# Side-chain requirements for a minibinder against a bacterial Ig-like domain

The target was a bacterial Ig-like domain-containing protein from Magnetococcus, and the sequence used may represent a single domain of it. The site, a surface of strands and adjoining loops, was engaged by a helical minibinder of 66 residues.

Target sequence: MSNCIDGTLGVNFTKRASRPDFQLGHTVRGNENTLWIYVLAAEAVATGSCTVNTTTYALTDAAGNHTAEAAFAAGEYGWVKQSAGLTV

Starting binder sequence: MRTEEEIEKIIEEIIKEMAGTPPAAPAAFLKIFLARGMPKEARRRLVERAPPANKPELEALMKELE

Modelled complex:
Amino acid sequence: MSNCIDGTLGVNFTKRASRPDFQLGHTVRGNENTLWIYVLAAEAVATGSCTVNTTTYALTDAAGNHTAEAAFAAGEYGWVKQSAGLTV
Amino acid sequence: MRTEEEIEKIIEEIIKEMAGTPPAAPAAFLKIFLARGMPKEARRRLVERAPPANKPELEALMKELE
């Protein structure tokens, strides 16, 4: 089984978990200067565009400034990618 | 670290998101609330202000936390 490991040794940006592996709001950089943020899904979220609440770090399925590269069930923690165009 | 103003703001945002998210998963919102480091006294405030449809599940989840 191949896992996507990007930017930080051992970080799998498509992993979903029912218990947190990181603090909500934690950010890491991936390959190609991508930026990822750890969130908790408030509802089921499909792959694709999604919205992160910057006060609570709740993830919702509404189209927004982030991308889920794997689906979330409600109550799952995981990573979402900030939309392209961010330069650090 | 948490002032009353900060506690109120976080509660308001959670309630707004529960109300705006069709059939919200109250367990997920409770996890979000707890992950923000909210005091135990604020738990009742969250339940009192929750959308009526979500209150029974939130109450049951709060009972589990005891």
């Amino acid at each position: 089984m191949s896992n996507c490991i990007d930017g930080t040794l051992g970080v799998n940006f498509t992993k979903r978990a029912s218990r947190p592996d990181f603090q909500l709001g934690h950010t890491v950089r991936g390959n190609e200067n991508t930026l990822w943020i750890y969130v908790l899904a408030a509802e089921a979220v499909a792959t694709g565009s999604c919205t992160v609440n910057t006060t609570t770090y709740a993830l919702t399925d509404a189209a927004g400034n982030h991308t889920a590269e794997a689906a979330f069930a409600a109550g799952e923690y995981g990573w979402v990618k900030q939309s392209a165009g961010l330069t650090v | 670290m948490r002032t009353e103003e900060e506690i109120e703001k976080i509660i308001e945002e959670i309630i707004k998101e529960m109300a705006g998210t069709p059939p919200a998963a109250p367990a997920a919102f409770l996890k979000i609330f707890l992950a923000r480091g909210m005091p135990k006294e604020a738990r009742r405030r969250l339940v009192e202000r929750a959308p009526p449809a979500n209150k029974p599940e939130l109450e049951a989840l709060m009972k589990e936390l005891e």

All structures and outcomes described here were computed, and none rests on a measured affinity. In the starting model, binder helix 1 lay against target N53 and T55, and the following loop reached target E43. Helix 2 covered target L40, A42, T56 and A58, with hydrogen bonds to the target backbone on either side. Each trial modified the best design so far, termed the reference, and was compared with it.

## The connecting loop and the face of helix 2

Trial 1 introduced T21V in the binder loop, where threonine rested against target E43. The variant was predicted to perform on par with the reference and was not retained. Valine kept the same contact, suggesting that the threonine hydroxyl contributed little that a methyl group could not replace.

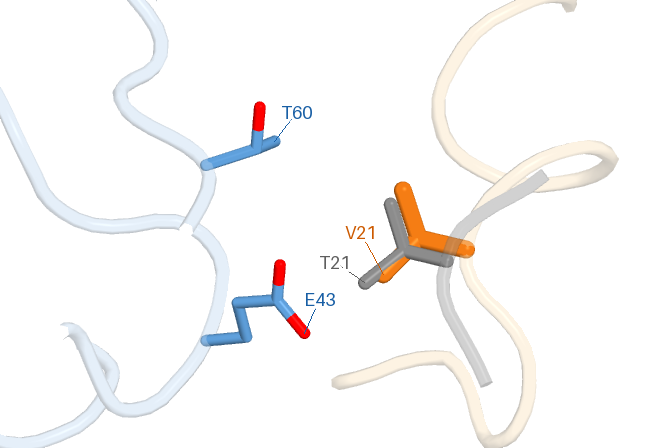
Binder T21V beside target E43 and T60, with the old side chain in gray, the new one in orange and target residues in blue. Throughout, dashed lines are the polar contacts of just the one model drawn; the text counts only contacts that most of the models share.

Trial 2 made the substitution F29Y in helix 2, adding a hydroxyl to a ring that lay on target A42. With this change, the binder was expected to bind about as before, and the reference stood. Tyrosine preserved the A42 contact. Elsewhere, binder K9 and R36 gained contacts with target T55 and Y57, respectively, while binder T21 lost target E43, a rearrangement with no apparent net benefit.

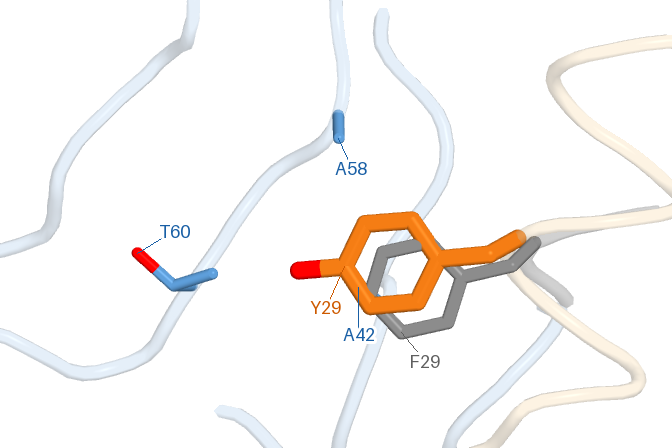
Binder F29Y with target A42, A58 and T60.

Trial 3 combined I14F and K31V. Binder I14, in helix 1, only grazed target T56, whereas K31, in helix 2, lay across target L40 and hydrogen-bonded to the backbone of target S18 and G75. Relative to the reference, the pair lowered predicted affinity and was discarded. The variant could not be placed reliably on the target. Either the added bulk at position 14 or the lost lysine hydrogen bonds could have been responsible.

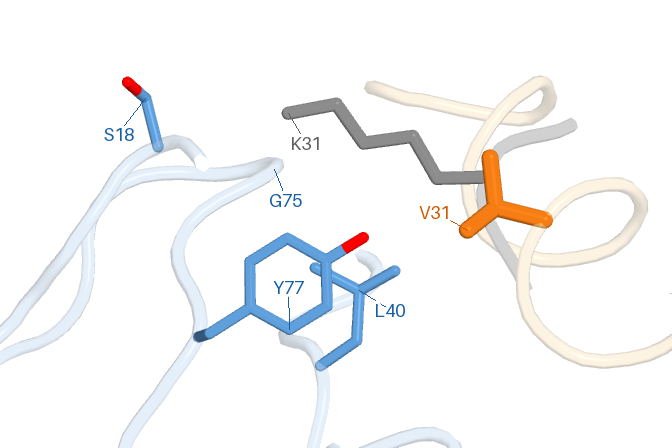
Binder K31V with target S18, L40, G75 and Y77.

Trial 4 changed only the lysine that spanned target L40, S18 and G75, through K31L. In the predictions, it likely lost to the reference on binding, and no dependable pose emerged. Leucine can mimic part of lysine's hydrocarbon stem but has no amino group to donate hydrogen bonds, so nonpolar contact alone appeared insufficient here.

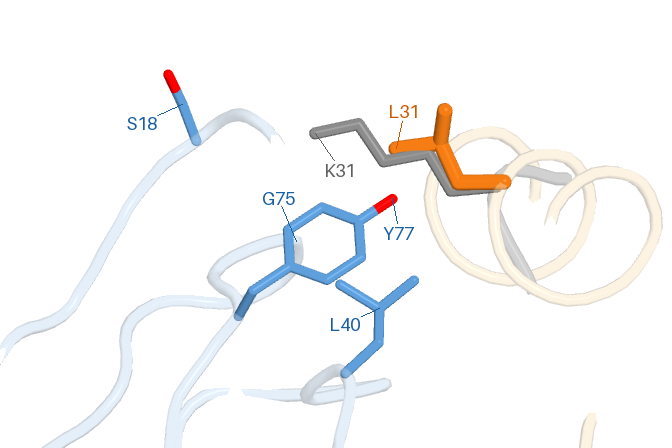
Binder K31L with target S18, L40, G75 and Y77.

Trial 5 replaced the binder ring on target A42 with a small amide, F29N. The variant performed worse than the reference in the calculations, and its binding arrangement was uncertain. Since tyrosine had been tolerated, the position probably depended on the broad packing surface of a ring.

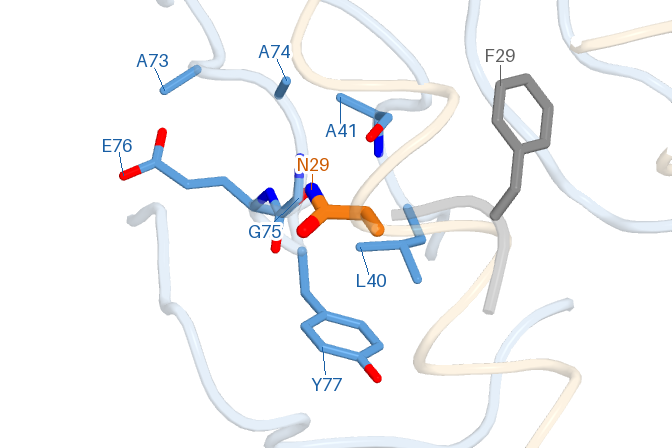
Binder F29N, superimposed on the earlier design's pose, with target L40, A41, A73, A74, G75, E76 and Y77.

Trial 6 tested R36N in helix 2, where arginine hydrogen-bonded to the backbone of target T55 and leaned on target T56. With asparagine in place, the binder was predicted to bind far more tightly, and this variant became the reference. N36 still lay against T56 but now hydrogen-bonded to that residue's backbone. Binder A28 also gained contact with target A74, and binder K31 added packing against target G75. The shorter, less flexible side chain may have let the helix settle more closely while still satisfying the target backbone.

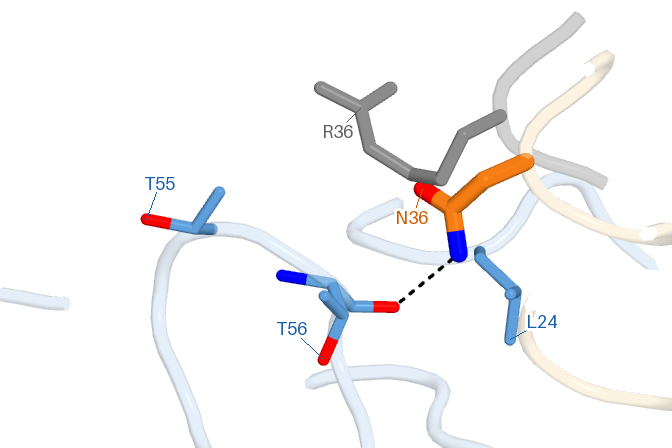
Binder R36N with target L24, T55 and T56.

Trial 7 applied I32A to the helix 2 residue that now sat among target L40, A42 and A58. Compared with the new reference, the substitution sharply lowered computed affinity, leaving no well-defined pose. These target residues form a nonpolar patch, and the single methyl group of alanine was presumably too small to cover it.

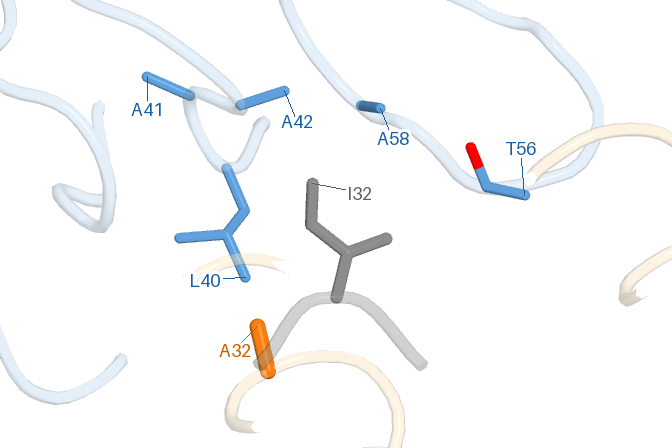
Binder I32A, superimposed on the earlier design's pose, with target L40, A41, A42, T56 and A58.

Trial 8 repeated T21V in the binder carrying N36, whose threonine still touched target E43. The prediction was a likely tie with the reference, so threonine remained. Valine again met E43, consistent with an exchange between branched side chains of similar size.

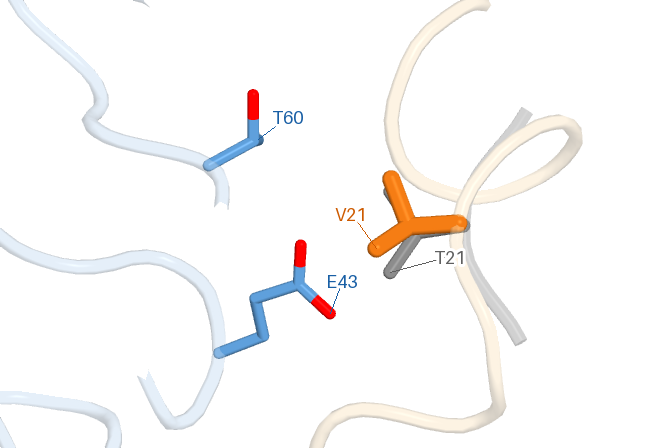
Binder T21V with target E43 and T60.

Trial 9 placed A24K in the binder loop, at a position with no persistent target contact. The variant was predicted to perform about as well as the reference and was not kept. Lysine also found no lasting partner, which probably explains why its length and charge mattered little.

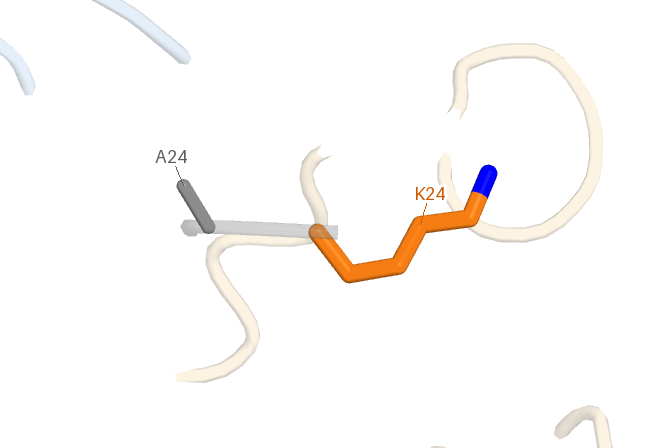
Binder A24K, with no target residue near enough to be drawn.

## Helix 1 and the far end of helix 2

Trial 10 reversed a charge in helix 1 with E17K. The original glutamate both hydrogen-bonded to target N53 and rested against it. Once lysine was introduced, the modelled binder bound far more loosely. K17 lost N53 and only brushed target T60. A carboxylate can accept a hydrogen bond from an asparagine amide, whereas a lysine side chain can only donate, which suggested that an acceptor was needed here.

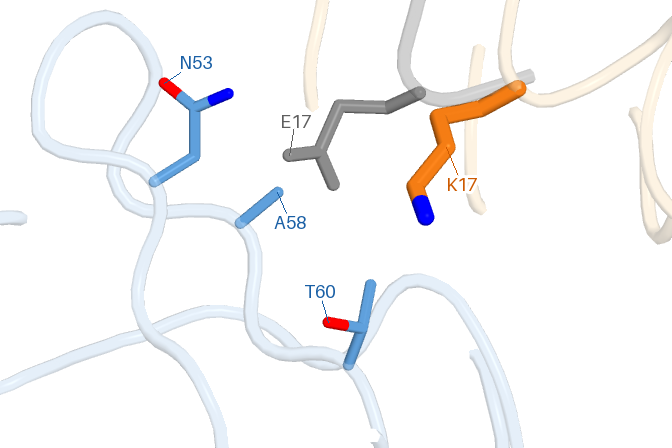
Binder E17K with target N53, A58 and T60.

Trial 11 made E13R one helical turn earlier, where binder glutamate also hydrogen-bonded to target N53 and lay against target T55. With the reference as the baseline, the substitution greatly reduced predicted affinity. No reliable pose was obtained, but arginine likewise lacks a side-chain acceptor and may have been unable to take over the bond to N53.

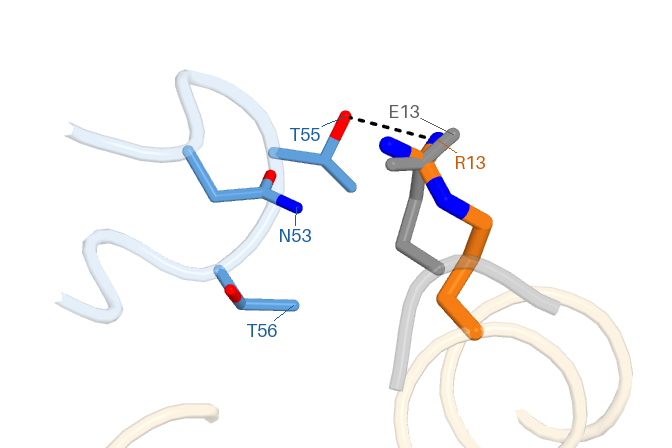
Binder E13R with target N53, T55 and T56.

Trial 12 introduced I14K at the helix 1 position that made only glancing contact with target T56. The variant was predicted to lose to the reference by a wide margin, and its placement was unresolved. So slight a contact did not explain the loss. Isoleucine may have supported the binder's own helical packing, or a charge may have been costly in a partly buried position.

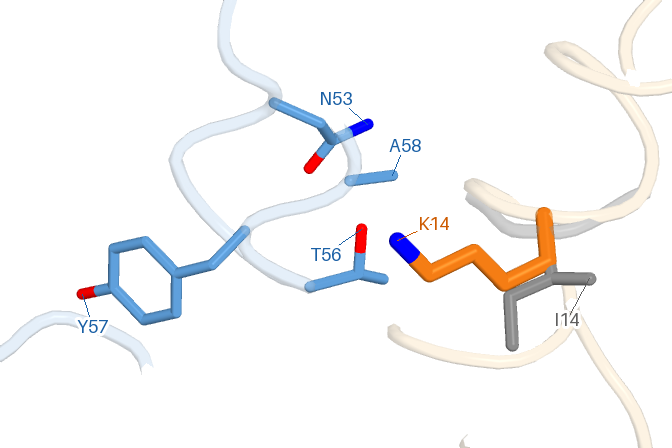
Binder I14K, superimposed on the earlier design's pose, with target N53, T56, Y57 and A58.

Trial 13 enlarged a helix 2 residue through A35L, where alanine lightly touched target L24, L40 and Y77. In the calculations, the variant performed far worse than the reference and had no convincing pose. Although these neighbours are largely hydrophobic, the space between them and the helix was probably too small for leucine.

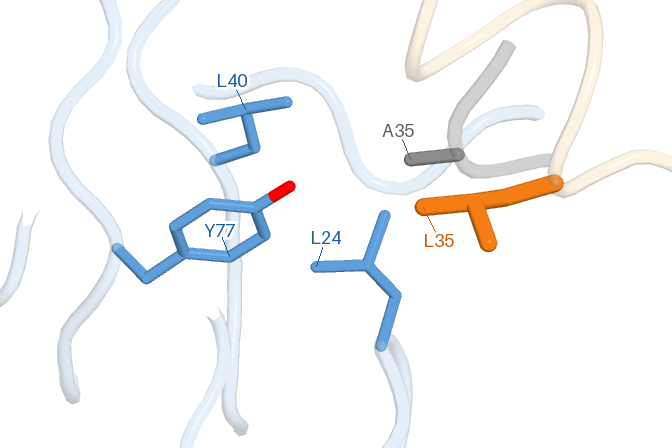
Binder A35L with target L24, L40 and Y77.

Trial 14 returned to the binder glutamate contacting target N53 and T55, this time with E13K. The resulting binder was expected to bind much more loosely. Lysine still lay against T55 but made no hydrogen bond to N53. Together with E13R, this pointed to a need for the acceptor, although a penalty for positive charge could also explain both results.

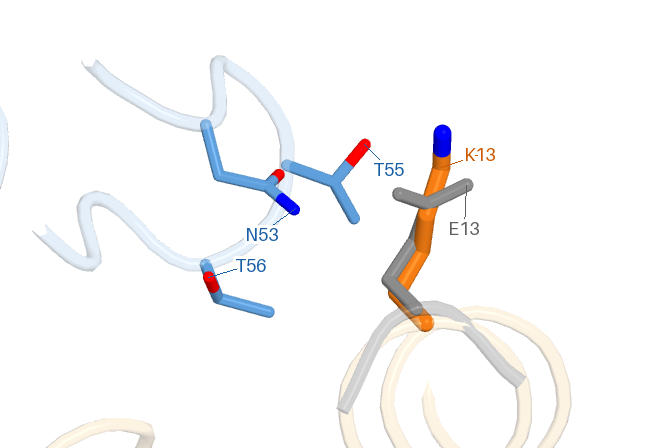
Binder E13K with target N53, T55 and T56.

Trial 15 shortened the binder's other hydrogen-bonding partner for target N53, through E17D. The substitution raised predicted affinity above the reference and was carried forward alongside R36N. Aspartate retained the hydrogen bond without the accompanying packing. Unlike lysine, it preserved the carboxylate, and with one fewer rotatable bond it may have held that group in place at a lower entropic cost.

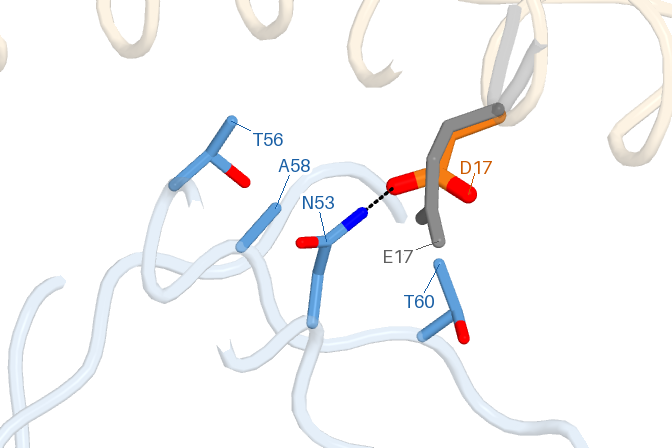
Binder E17D with target N53, T56, A58 and T60.

## The loop, helix 4 and the near end of helix 2

Trial 16 paired T21V, at the loop contact with target E43, with N54Y in binder helix 4, where asparagine had no stable target contact. The pair was predicted to win on binding and became the reference. V21 touched target T60 as well as E43, while binder Y54 formed no lasting contact. The added packing may have helped, but neither substitution could be credited individually: T21V alone had been neutral in earlier backgrounds, and N54Y was not tested separately.

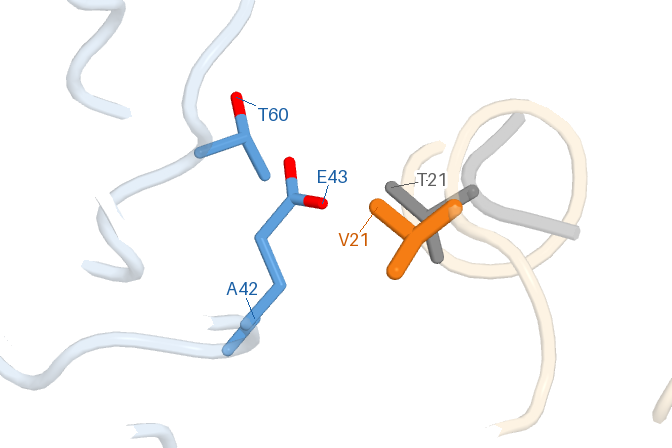
Binder T21V with target A42, E43 and T60.

Trial 17 made A25N in the binder loop, where alanine skimmed target A42 and A74. The variant's computed performance was on par with the reference, which stayed unchanged. Asparagine rested more fully on A74, but the gain may have been offset by the cost of shielding its amide from water.

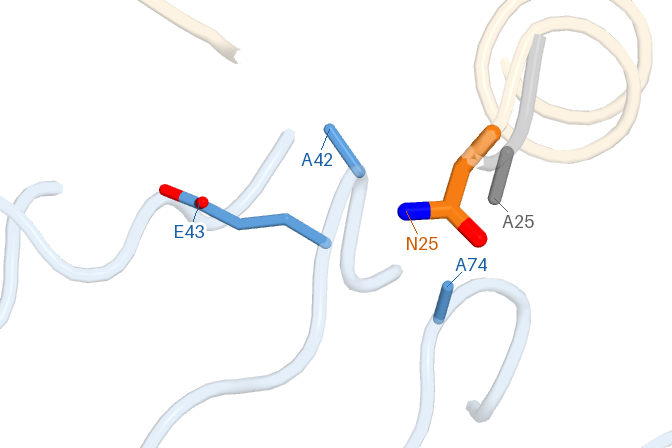
Binder A25N with target A42, E43 and A74.

Trial 18 introduced A28I in helix 2, where alanine fitted against target A42 and A74. With isoleucine, the binder was predicted to bind far more loosely. I28 kept both contacts and added target G75, but binder V21 lost target T60 and binder K31 lost its packing against G75. The bulky, branched side chain probably shifted the binder, gaining local contact at the expense of the wider fit.

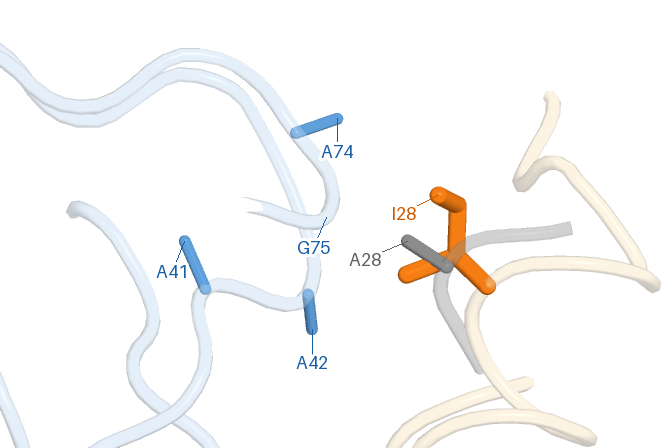
Binder A28I with target A41, A42, A74 and G75.

## The assembled interface

The best design overall came from trial 16 and carried E17D, T21V, R36N and N54Y. It was predicted to bind far better than the starting design, and its interface was modelled with confidence.

Final binder sequence: MRTEEEIEKIIEEIIKDMAGVPPAAPAAFLKIFLANGMPKEARRRLVERAPPAYKPELEALMKELE

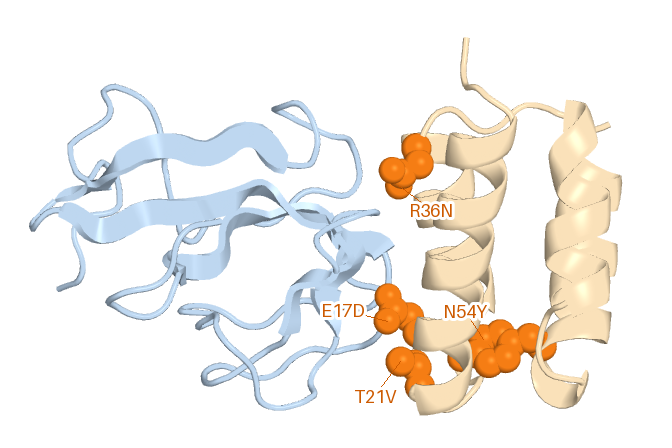
The final complex, with the target in pale blue, the binder in pale orange and side chains that differ from the start as orange spheres.

The predictions favored a closely fitted nonpolar centre flanked by hydrogen bonds. At the centre, they favored isoleucine at binder position 32 over target L40, A42 and A58, an aromatic ring at 29 against target A42, and small alanines at 28 and 35. On the flanks, they favored lysine at 31 to reach the backbone of target S18 and G75, and asparagine at 36 for the backbone of target T56. Target N53 was best served by acidic partners, glutamate at binder position 13 and aspartate at 17.

The binder loop was more permissive at positions 21, 24 and 25, and V21 showed a predicted benefit only together with Y54. The changes to avoid, according to the predictions, were positive charge at binder positions 13, 14 or 17, bulk at 28 or 35, small side chains at 29 or 32, and a purely nonpolar residue at 31.